Mutating a nanobody against a bacterial helix-turn-helix protein

The target is a helix-turn-helix protein from Hyphomicrobiales, possibly a single domain of it: MVTARQIRAARAWLGWSQQDLADRSKVAKRTIAEFELGNRVPYDRTLRDLKEALEAAGIIFQFDGMSGTGISGPSEQLGRRLIEGTDGN

The starting nanobody, numbered sequentially along its chain, is: QVQLQESGGGLVQAGGSLRLSCAASGTTLRLYGMGWYRQAPGKQREWVAGIFVLGIIKYADFVKGRFTISRDNAKNTVFLQMNSLKPEDTAVYYCNRANYFTKEADGPWGKGTQVTVSS

The two are predicted to dock like this:
Amino acid sequence: MVTARQIRAARAWLGWSQQDLADRSKVAKRTIAEFELGNRVPYDRTLRDLKEALEAAGIIFQFDGMSGTGISGPSEQLGRRLIEGTDGN
Amino acid sequence: QVQLQESGGGLVQAGGSLRLSCAASGTTLRLYGMGWYRQAPGKQREWVAGIFVLGIIKYADFVKGRFTISRDNAKNTVFLQMNSLKPEDTAVYYCNRANYFTKEADGPWGKGTQVTVSS
């Protein structure tokens, strides 16, 4: 399941505050803040809601087995068109 | 509640241009990918263009450089500049919040705005 580090990195990648993620995911800001501080681990459903909101915005979460290892943006090379079956950007 | 209002359609001759607008309320567009979709009589609604949170823009293959999607986050508004219009572009055009990967709409549909291109 996604880690607090991955959520924090994804927010930074998007330029989102904790309030922005709360607004987008419909997860309470306090829940996000407590998770990112390491004070509390939300229910799996809540972690899925956060993950899905960030994925819908274009974040890819990376895992090695069950271990969250990082994030990336969409398949895009700087200065080049996206290759996803469209005519580009 | 989320509401989307499309405008700017009309009747235009082939080769002409139109600029569509989509005003949103009850949601902050900055936090969502946004897409334009169209539906001609007797056809399924199809994705036309998308503009996403990371600034990535995508177009359906049939656009072929004729349309330009843009947004103004301060006005909570999305636009579609349509140039070199063809009769095949005749449809009702809709905007919606769009998932980056699936392109599927993720909100309620507005009334749309009619675009009619005469030969």

All structures and effects on binding here are computed estimates, and none has been tested by experiment.

Problem 1. The binder's Asn99, in CDR3, rests against target Ala56, and its Phe101 lies on target Glu55, Gly58 and Ile60. What does N99Y/F101L do?

Solution. The pair is predicted to weaken binding greatly, and the model finds no reliable placement for the nanobody. Crowding at 99 or loss of the ring at 101 could be responsible, but this step cannot separate them. The starting design remains the baseline.

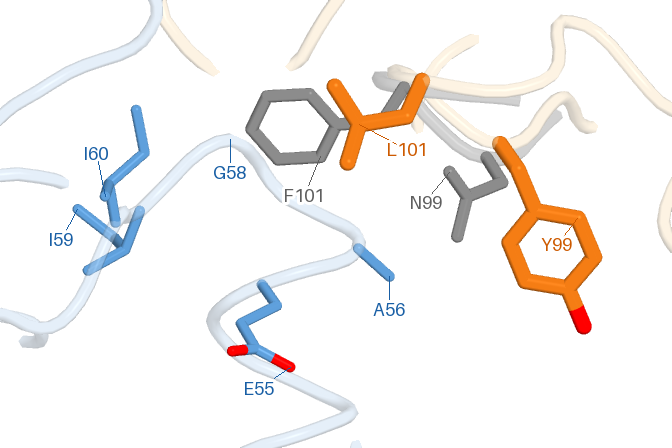
N99Y/F101L near target Glu55, Ala56, Gly58 and Ile60, with old side chains gray, new ones orange and target residues blue. Here and below, any dashes link polar atoms that lie close in one sampled model; the discussion ignores those that don't recur across predictions.

Problem 2. In CDR1, the binder's Thr28 has no lasting contact with the target. How does T28I fare?

Solution. It is predicted to strengthen binding and joins the baseline. The nanobody shifts, and Ile28 settles against Asp23 on a target helix. The larger hydrocarbon side chain probably covers surface that threonine left open.

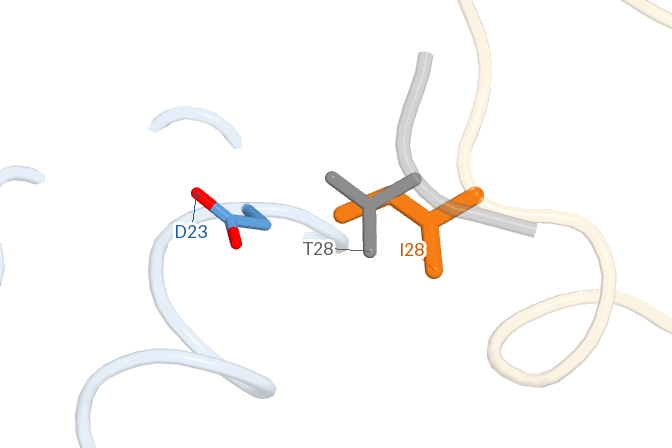
T28I beside target Asp23.

Problem 3. The binder's Ile57, in CDR2, has no regular target partner in this baseline. What follows from I57H?

Solution. Predicted binding is essentially unchanged, so Ile57 stays. The pose moves, but histidine finds no partner either, which suggests that this side chain contributes little.

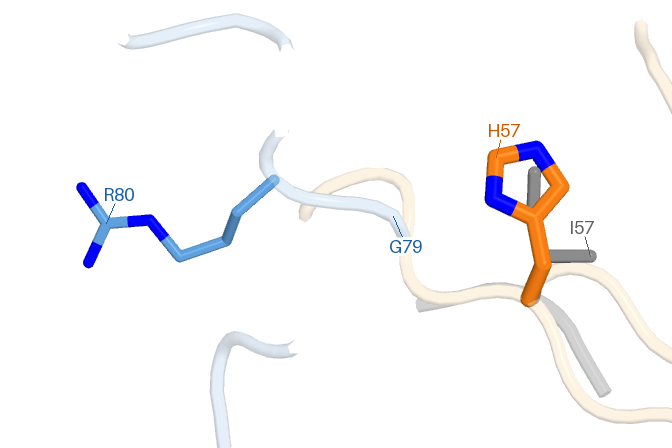
I57H with target Gly79 and Arg80.

Problem 4. Tyr32 in the binder's CDR1 leans on Arg24 in a target helix. What is the effect of Y32I?

Solution. Binding is predicted to weaken sharply, and the mutation is dropped. No dependable pose emerges. An aromatic ring offers arginine a flat, electron-rich face, which branched isoleucine presumably cannot replace.

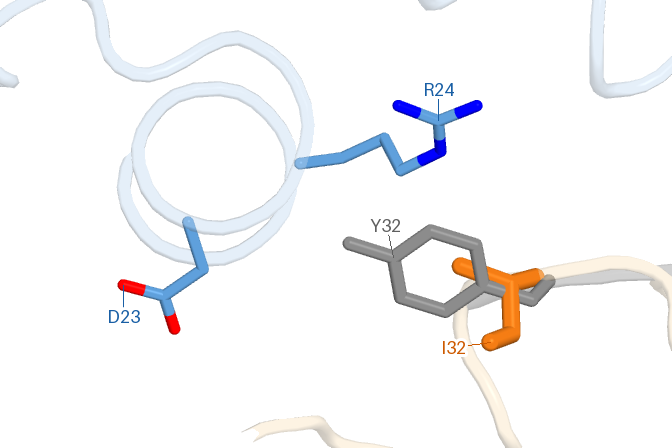
Y32I near target Asp23 and Arg24.

Problem 5. The binder's Phe101 spans target Glu55, Gly58 and Ile60, where a helix leads through a loop into a strand. What does F101L do alone?

Solution. The mutation is predicted to weaken binding, so Phe101 stays. The pose changes and leucine only grazes Glu55, apparently lacking the ring's reach. This may explain part of the loss in step 1.

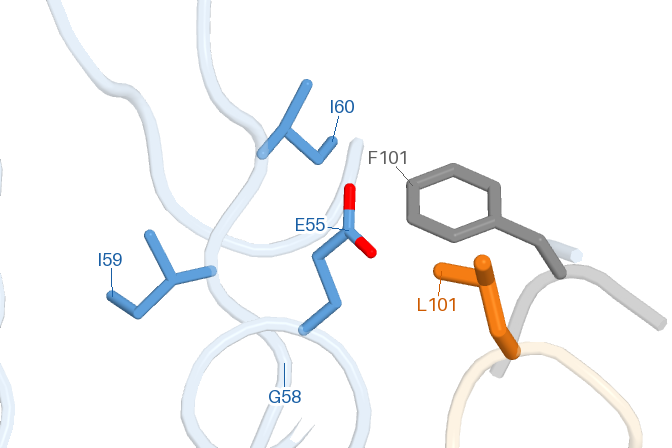
F101L with target Glu55, Gly58 and Ile60.

Problem 6. Val53 in the binder's CDR2 sits against target Leu14 and Trp16. How does V53Q compare?

Solution. The model gives about the same binding, and the baseline keeps valine. In a shifted pose, glutamine retains those neighbors, reaches target Ala57 and hydrogen-bonds to Trp16. The cost of taking its amide out of water may cancel these gains.

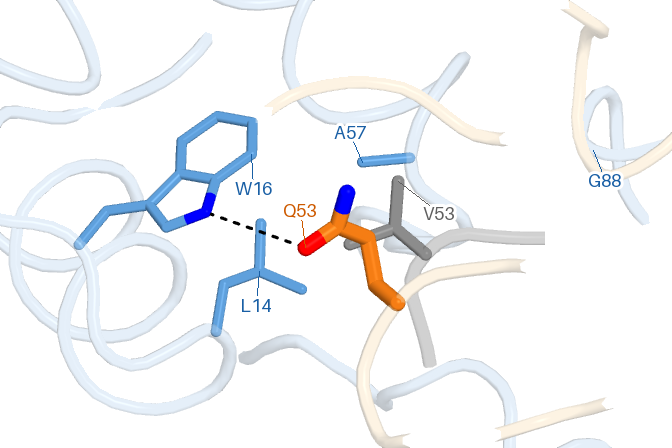
V53Q among target Leu14, Trp16 and Ala57.

Problem 7. The binder's Gly55, also in CDR2, makes no persistent target contact. What happens with G55N?

Solution. This mutation is predicted to strengthen binding and is carried forward. Asn55 has no steady partner itself, but binder Ile56 gains target Ser75, while binder Asn99 leaves target Ala56. Asparagine suits many turn conformations and may settle the loop, so the benefit looks indirect.

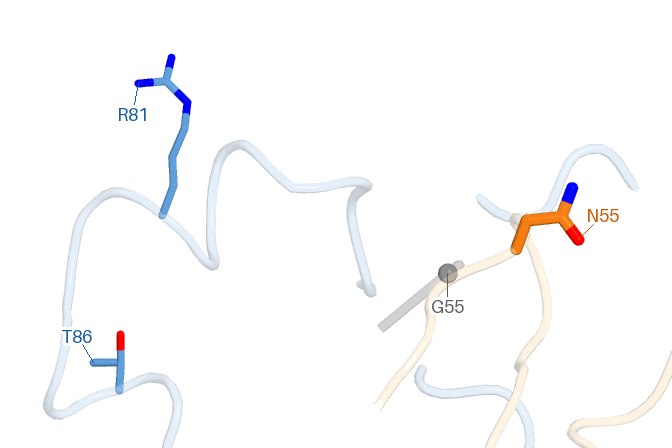
G55N with target Arg81 and Thr86.

Problem 8. Arg30 in the binder's CDR1 forms a salt bridge with Asp20 on a target helix. What does R30A do?

Solution. It is predicted to weaken binding severely and is discarded. The nanobody can no longer be placed with confidence. Alanine has neither the charge nor the length to pair with Asp20, so the salt bridge is likely an anchor.

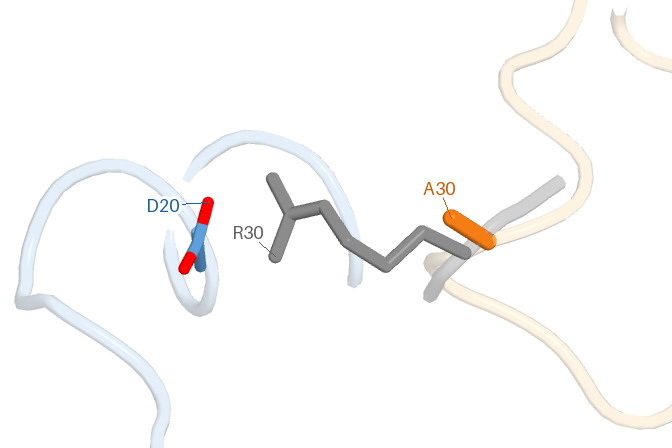
R30A and target Asp20, with the variant laid onto the earlier design's pose.

Problem 9. The binder's Leu31, in CDR1, nestles among target Trp16, Asp20 and Arg24, and its backbone hydrogen-bonds to Arg24. What comes of L31I?

Solution. The swap is predicted to weaken binding, and leucine is retained. Ile31 keeps those interactions and adds target Asp23, but binder Ile28 loses its hold on that residue. Branching closer to the backbone may disturb how the loop fits.

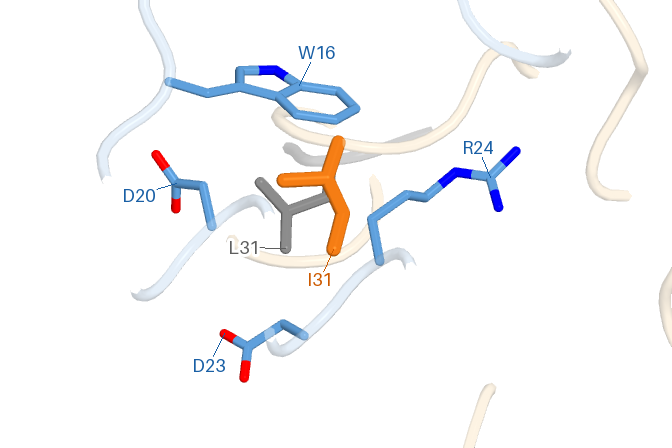
L31I among target Trp16, Asp20, Asp23 and Arg24.

Problem 10. The binder's Tyr32 still lies against target Arg24. How does Y32N fare?

Solution. The change is predicted to weaken binding greatly and is set aside. Again the model settles on no trustworthy pose. Neither a hydrophobic nor a small polar replacement serves, which points to tyrosine's size and ring.

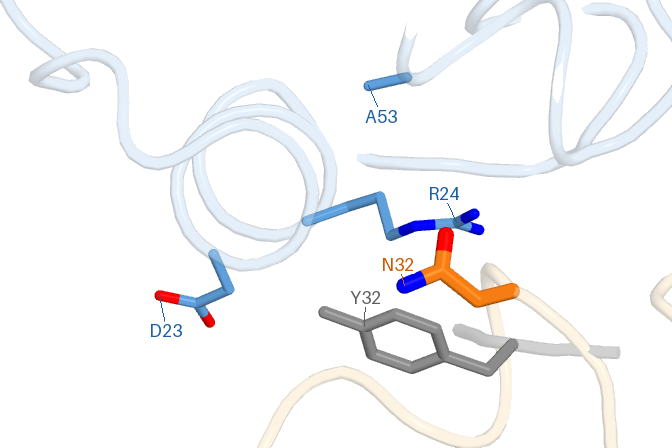
Y32N near target Asp23 and Arg24, with the variant superimposed on the earlier design's pose.

Problem 11. Binder Ile56 touches Pro74 and Ser75 in a target loop. Binder Tyr100, in CDR3, covers target Ala57, Gly58 and Pro74 and makes a backbone-to-backbone hydrogen bond with Ala56. What does I56L/Y100F do?

Solution. Together they are predicted to weaken binding, so neither is kept. The pose shifts and Leu56 holds only Pro74, while Phe100 preserves tyrosine's contacts. The lost Ser75 contact or the missing hydroxyl might matter, but neither mutation is tested alone.

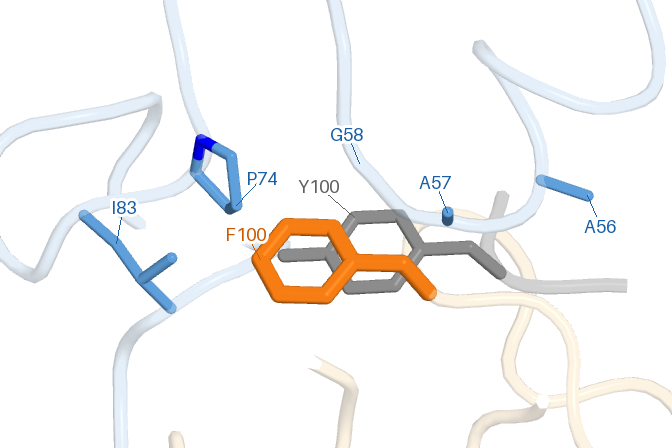
Y100F with target Ala56, Ala57, Gly58 and Pro74.

Problem 12. The binder's Leu29 in CDR1 and Tyr59 in CDR2 both lack steady target contacts. What is the effect of L29I/Y59F?

Solution. The pair is predicted to strengthen binding, and both mutations enter the baseline. Neither new residue engages the target, so contacts do not explain the gain. Better support of the loops is possible, and either mutation could be responsible.

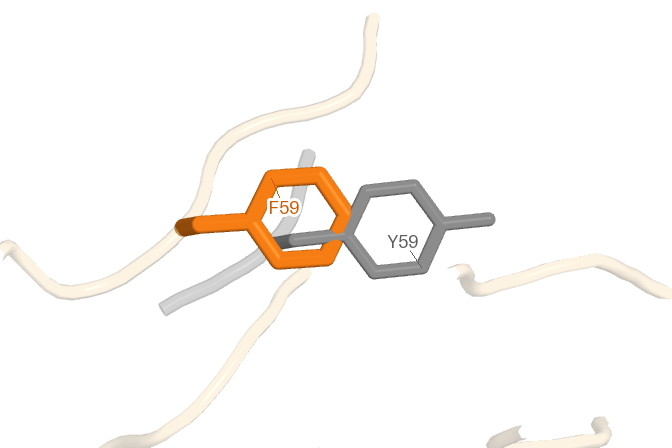
Y59F, with no target residue close enough to be drawn.

Problem 13. Leu54 in the binder's CDR2 lies against target Leu14 and Pro74. What happens with L54D?

Solution. This is predicted to weaken binding drastically, and Leu54 stays. No convincing complex is modeled. Putting a carboxylate against nonpolar side chains would strip away its water without supplying a compensating charge.

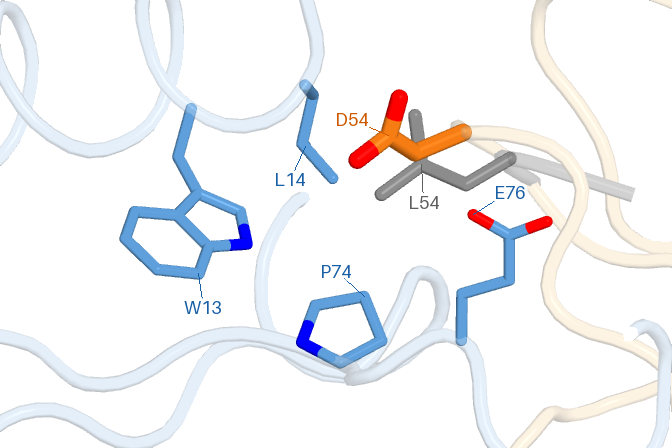
L54D near target Trp13, Leu14, Pro74 and Glu76.

Problem 14. Binder Leu31 fits among target Trp16, Asp20 and Arg24, while binder Ile56 meets target Pro74 and Ser75. How does L31F/I56L compare?

Solution. Binding is predicted to weaken greatly, leaving the baseline as it is. The nanobody's position becomes uncertain. Phenylalanine may be too bulky for a site sensitive even to isoleucine, though I56L could share the blame.

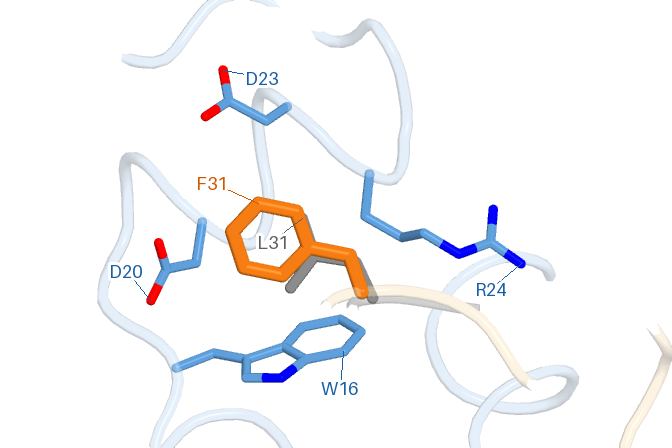
L31F with target Trp16, Asp20, Asp23 and Arg24.

Problem 15. The binder's Ile57 still has no regular target partner. What does I57H do in the present baseline?

Solution. Once more, predicted binding hardly changes, and isoleucine is kept. Histidine forms no lasting contact. The pose moves and binder Leu54 parts from target Pro74, apparently at little net cost.

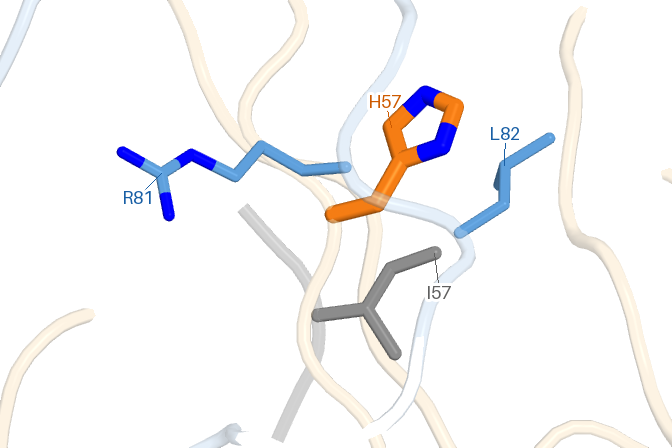
I57H with target Arg81 and Leu82.

Problem 16. Binder Leu31 meets target Trp16, Asp20 and Arg24 and bonds to Arg24 through its backbone. What follows from L31P?

Solution. Proline is predicted to weaken binding sharply and is not adopted. In the altered pose it keeps Trp16 and Asp20 but loses Arg24, hydrogen bond included. Binder Ile28 also leaves target Asp23. Binder Tyr32 now bonds to the Asp23 backbone and binder Asn99 regains target Ala56, without making up the loss. Proline's rigid ring probably distorts CDR1.

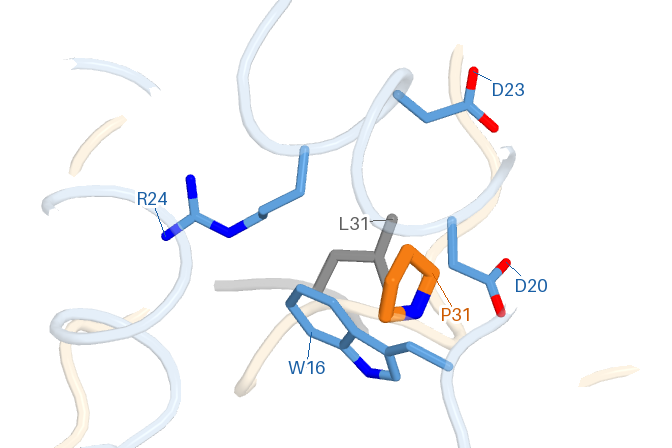
L31P among target Trp16, Asp20, Asp23 and Arg24.

Problem 17. The binder's Ile56 rests on target Pro74 and Ser75. What does I56P do?

Solution. It is predicted to weaken binding greatly, so the baseline stands. Pro56 makes no steady contact and the nanobody moves: its Leu54 trades target Pro74 for Gly58, and its Tyr100 loses target Ala57. The spread of these changes suggests a disturbed CDR2 backbone.

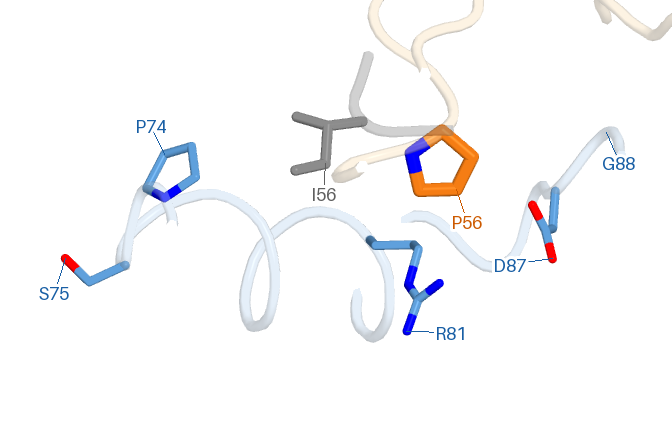
I56P near target Pro74 and Ser75.

Problem 18. Binder Asn55 has no steady partner, while binder Tyr100 bonds to target Ala56 and covers Ala57, Gly58 and Pro74. How does N55Y/Y100F fare?

Solution. The combination is predicted to weaken binding and is left behind. Tyr55 merely brushes target Leu82, Phe100 keeps the old contacts, and binder Val53 loses target Trp16 as the pose shifts. Tyrosine may suit the loop less well than asparagine, although Y100F, shared with step 11, could also contribute.

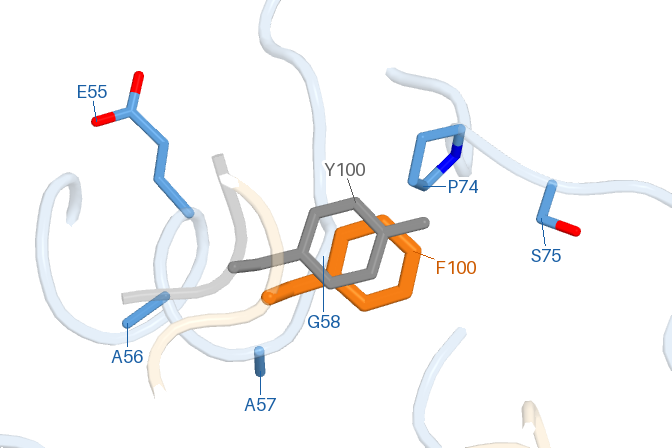
Y100F with target Ala56, Ala57, Gly58 and Pro74.

Problem 19. Binder Ile56 still lies on target Pro74 and Ser75. What is the effect of I56Q?

Solution. Predicted binding stays about level, and isoleucine remains. In a shifted pose, glutamine only skims target Pro74, Ser75 and Gln77. Close hydrophobic packing here seems dispensable, which supports a backbone explanation for step 17.

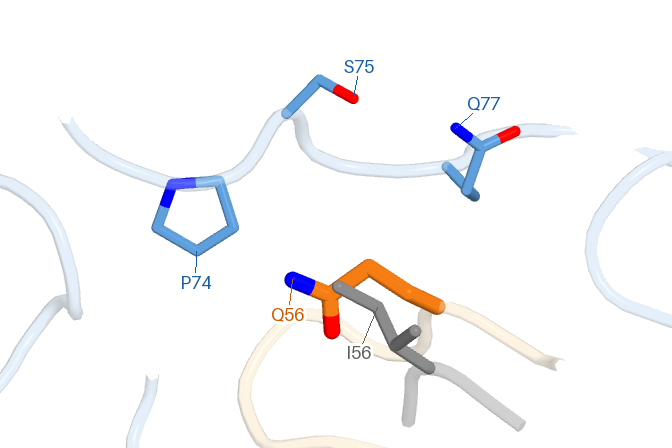
I56Q near target Pro74, Ser75 and Gln77.

The best design overall is the baseline from step 12, carrying T28I/L29I/G55N/Y59F. It has a confidently modeled interface and is predicted to bind far more strongly than the starting nanobody.

Its sequence is: QVQLQESGGGLVQAGGSLRLSCAASGTIIRLYGMGWYRQAPGKQREWVAGIFVLNIIKFADFVKGRFTISRDNAKNTVFLQMNSLKPEDTAVYYCNRANYFTKEADGPWGKGTQVTVSS

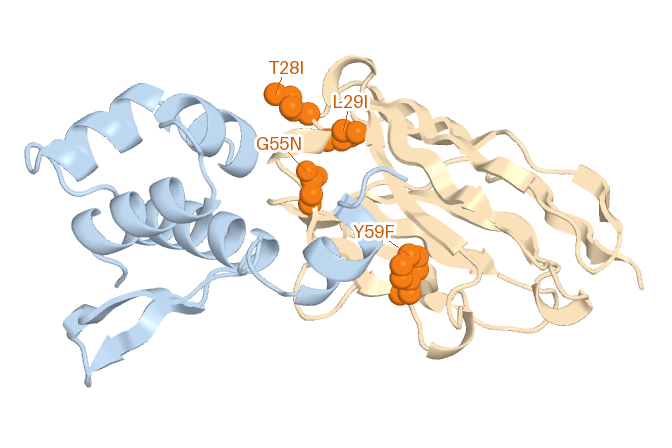
The whole final complex, with the target pale blue, the binder pale orange and side chains that differ from the start shown as orange spheres.

Against the target's Trp16 and the helix bearing Asp20, Asp23 and Arg24, the predictions favor a closely fitted CDR1. That means a long positive side chain at binder position 30 for Asp20, leucine at 31, tyrosine's ring at 32 for Arg24, and isoleucine at 28 for Asp23. In CDR2, they favor nonpolar leucine at 54 against target Leu14 and Pro74. In CDR3, they favor the phenylalanine ring at 101 over target Gly58 and Ile60, beside Tyr100 and its backbone bond to target Ala56, though the value of that tyrosine's hydroxyl is unresolved.

Binder positions 53 and 56 tolerate glutamine and 57 tolerates histidine, without predicted gain. Away from direct contact, the models prefer Asn55 and the Ile29/Phe59 pair. They argue against proline at 31 or 56, isoleucine at 31, a negative charge at 54, removing the arginine at 30, and giving up the rings at 32 or 101.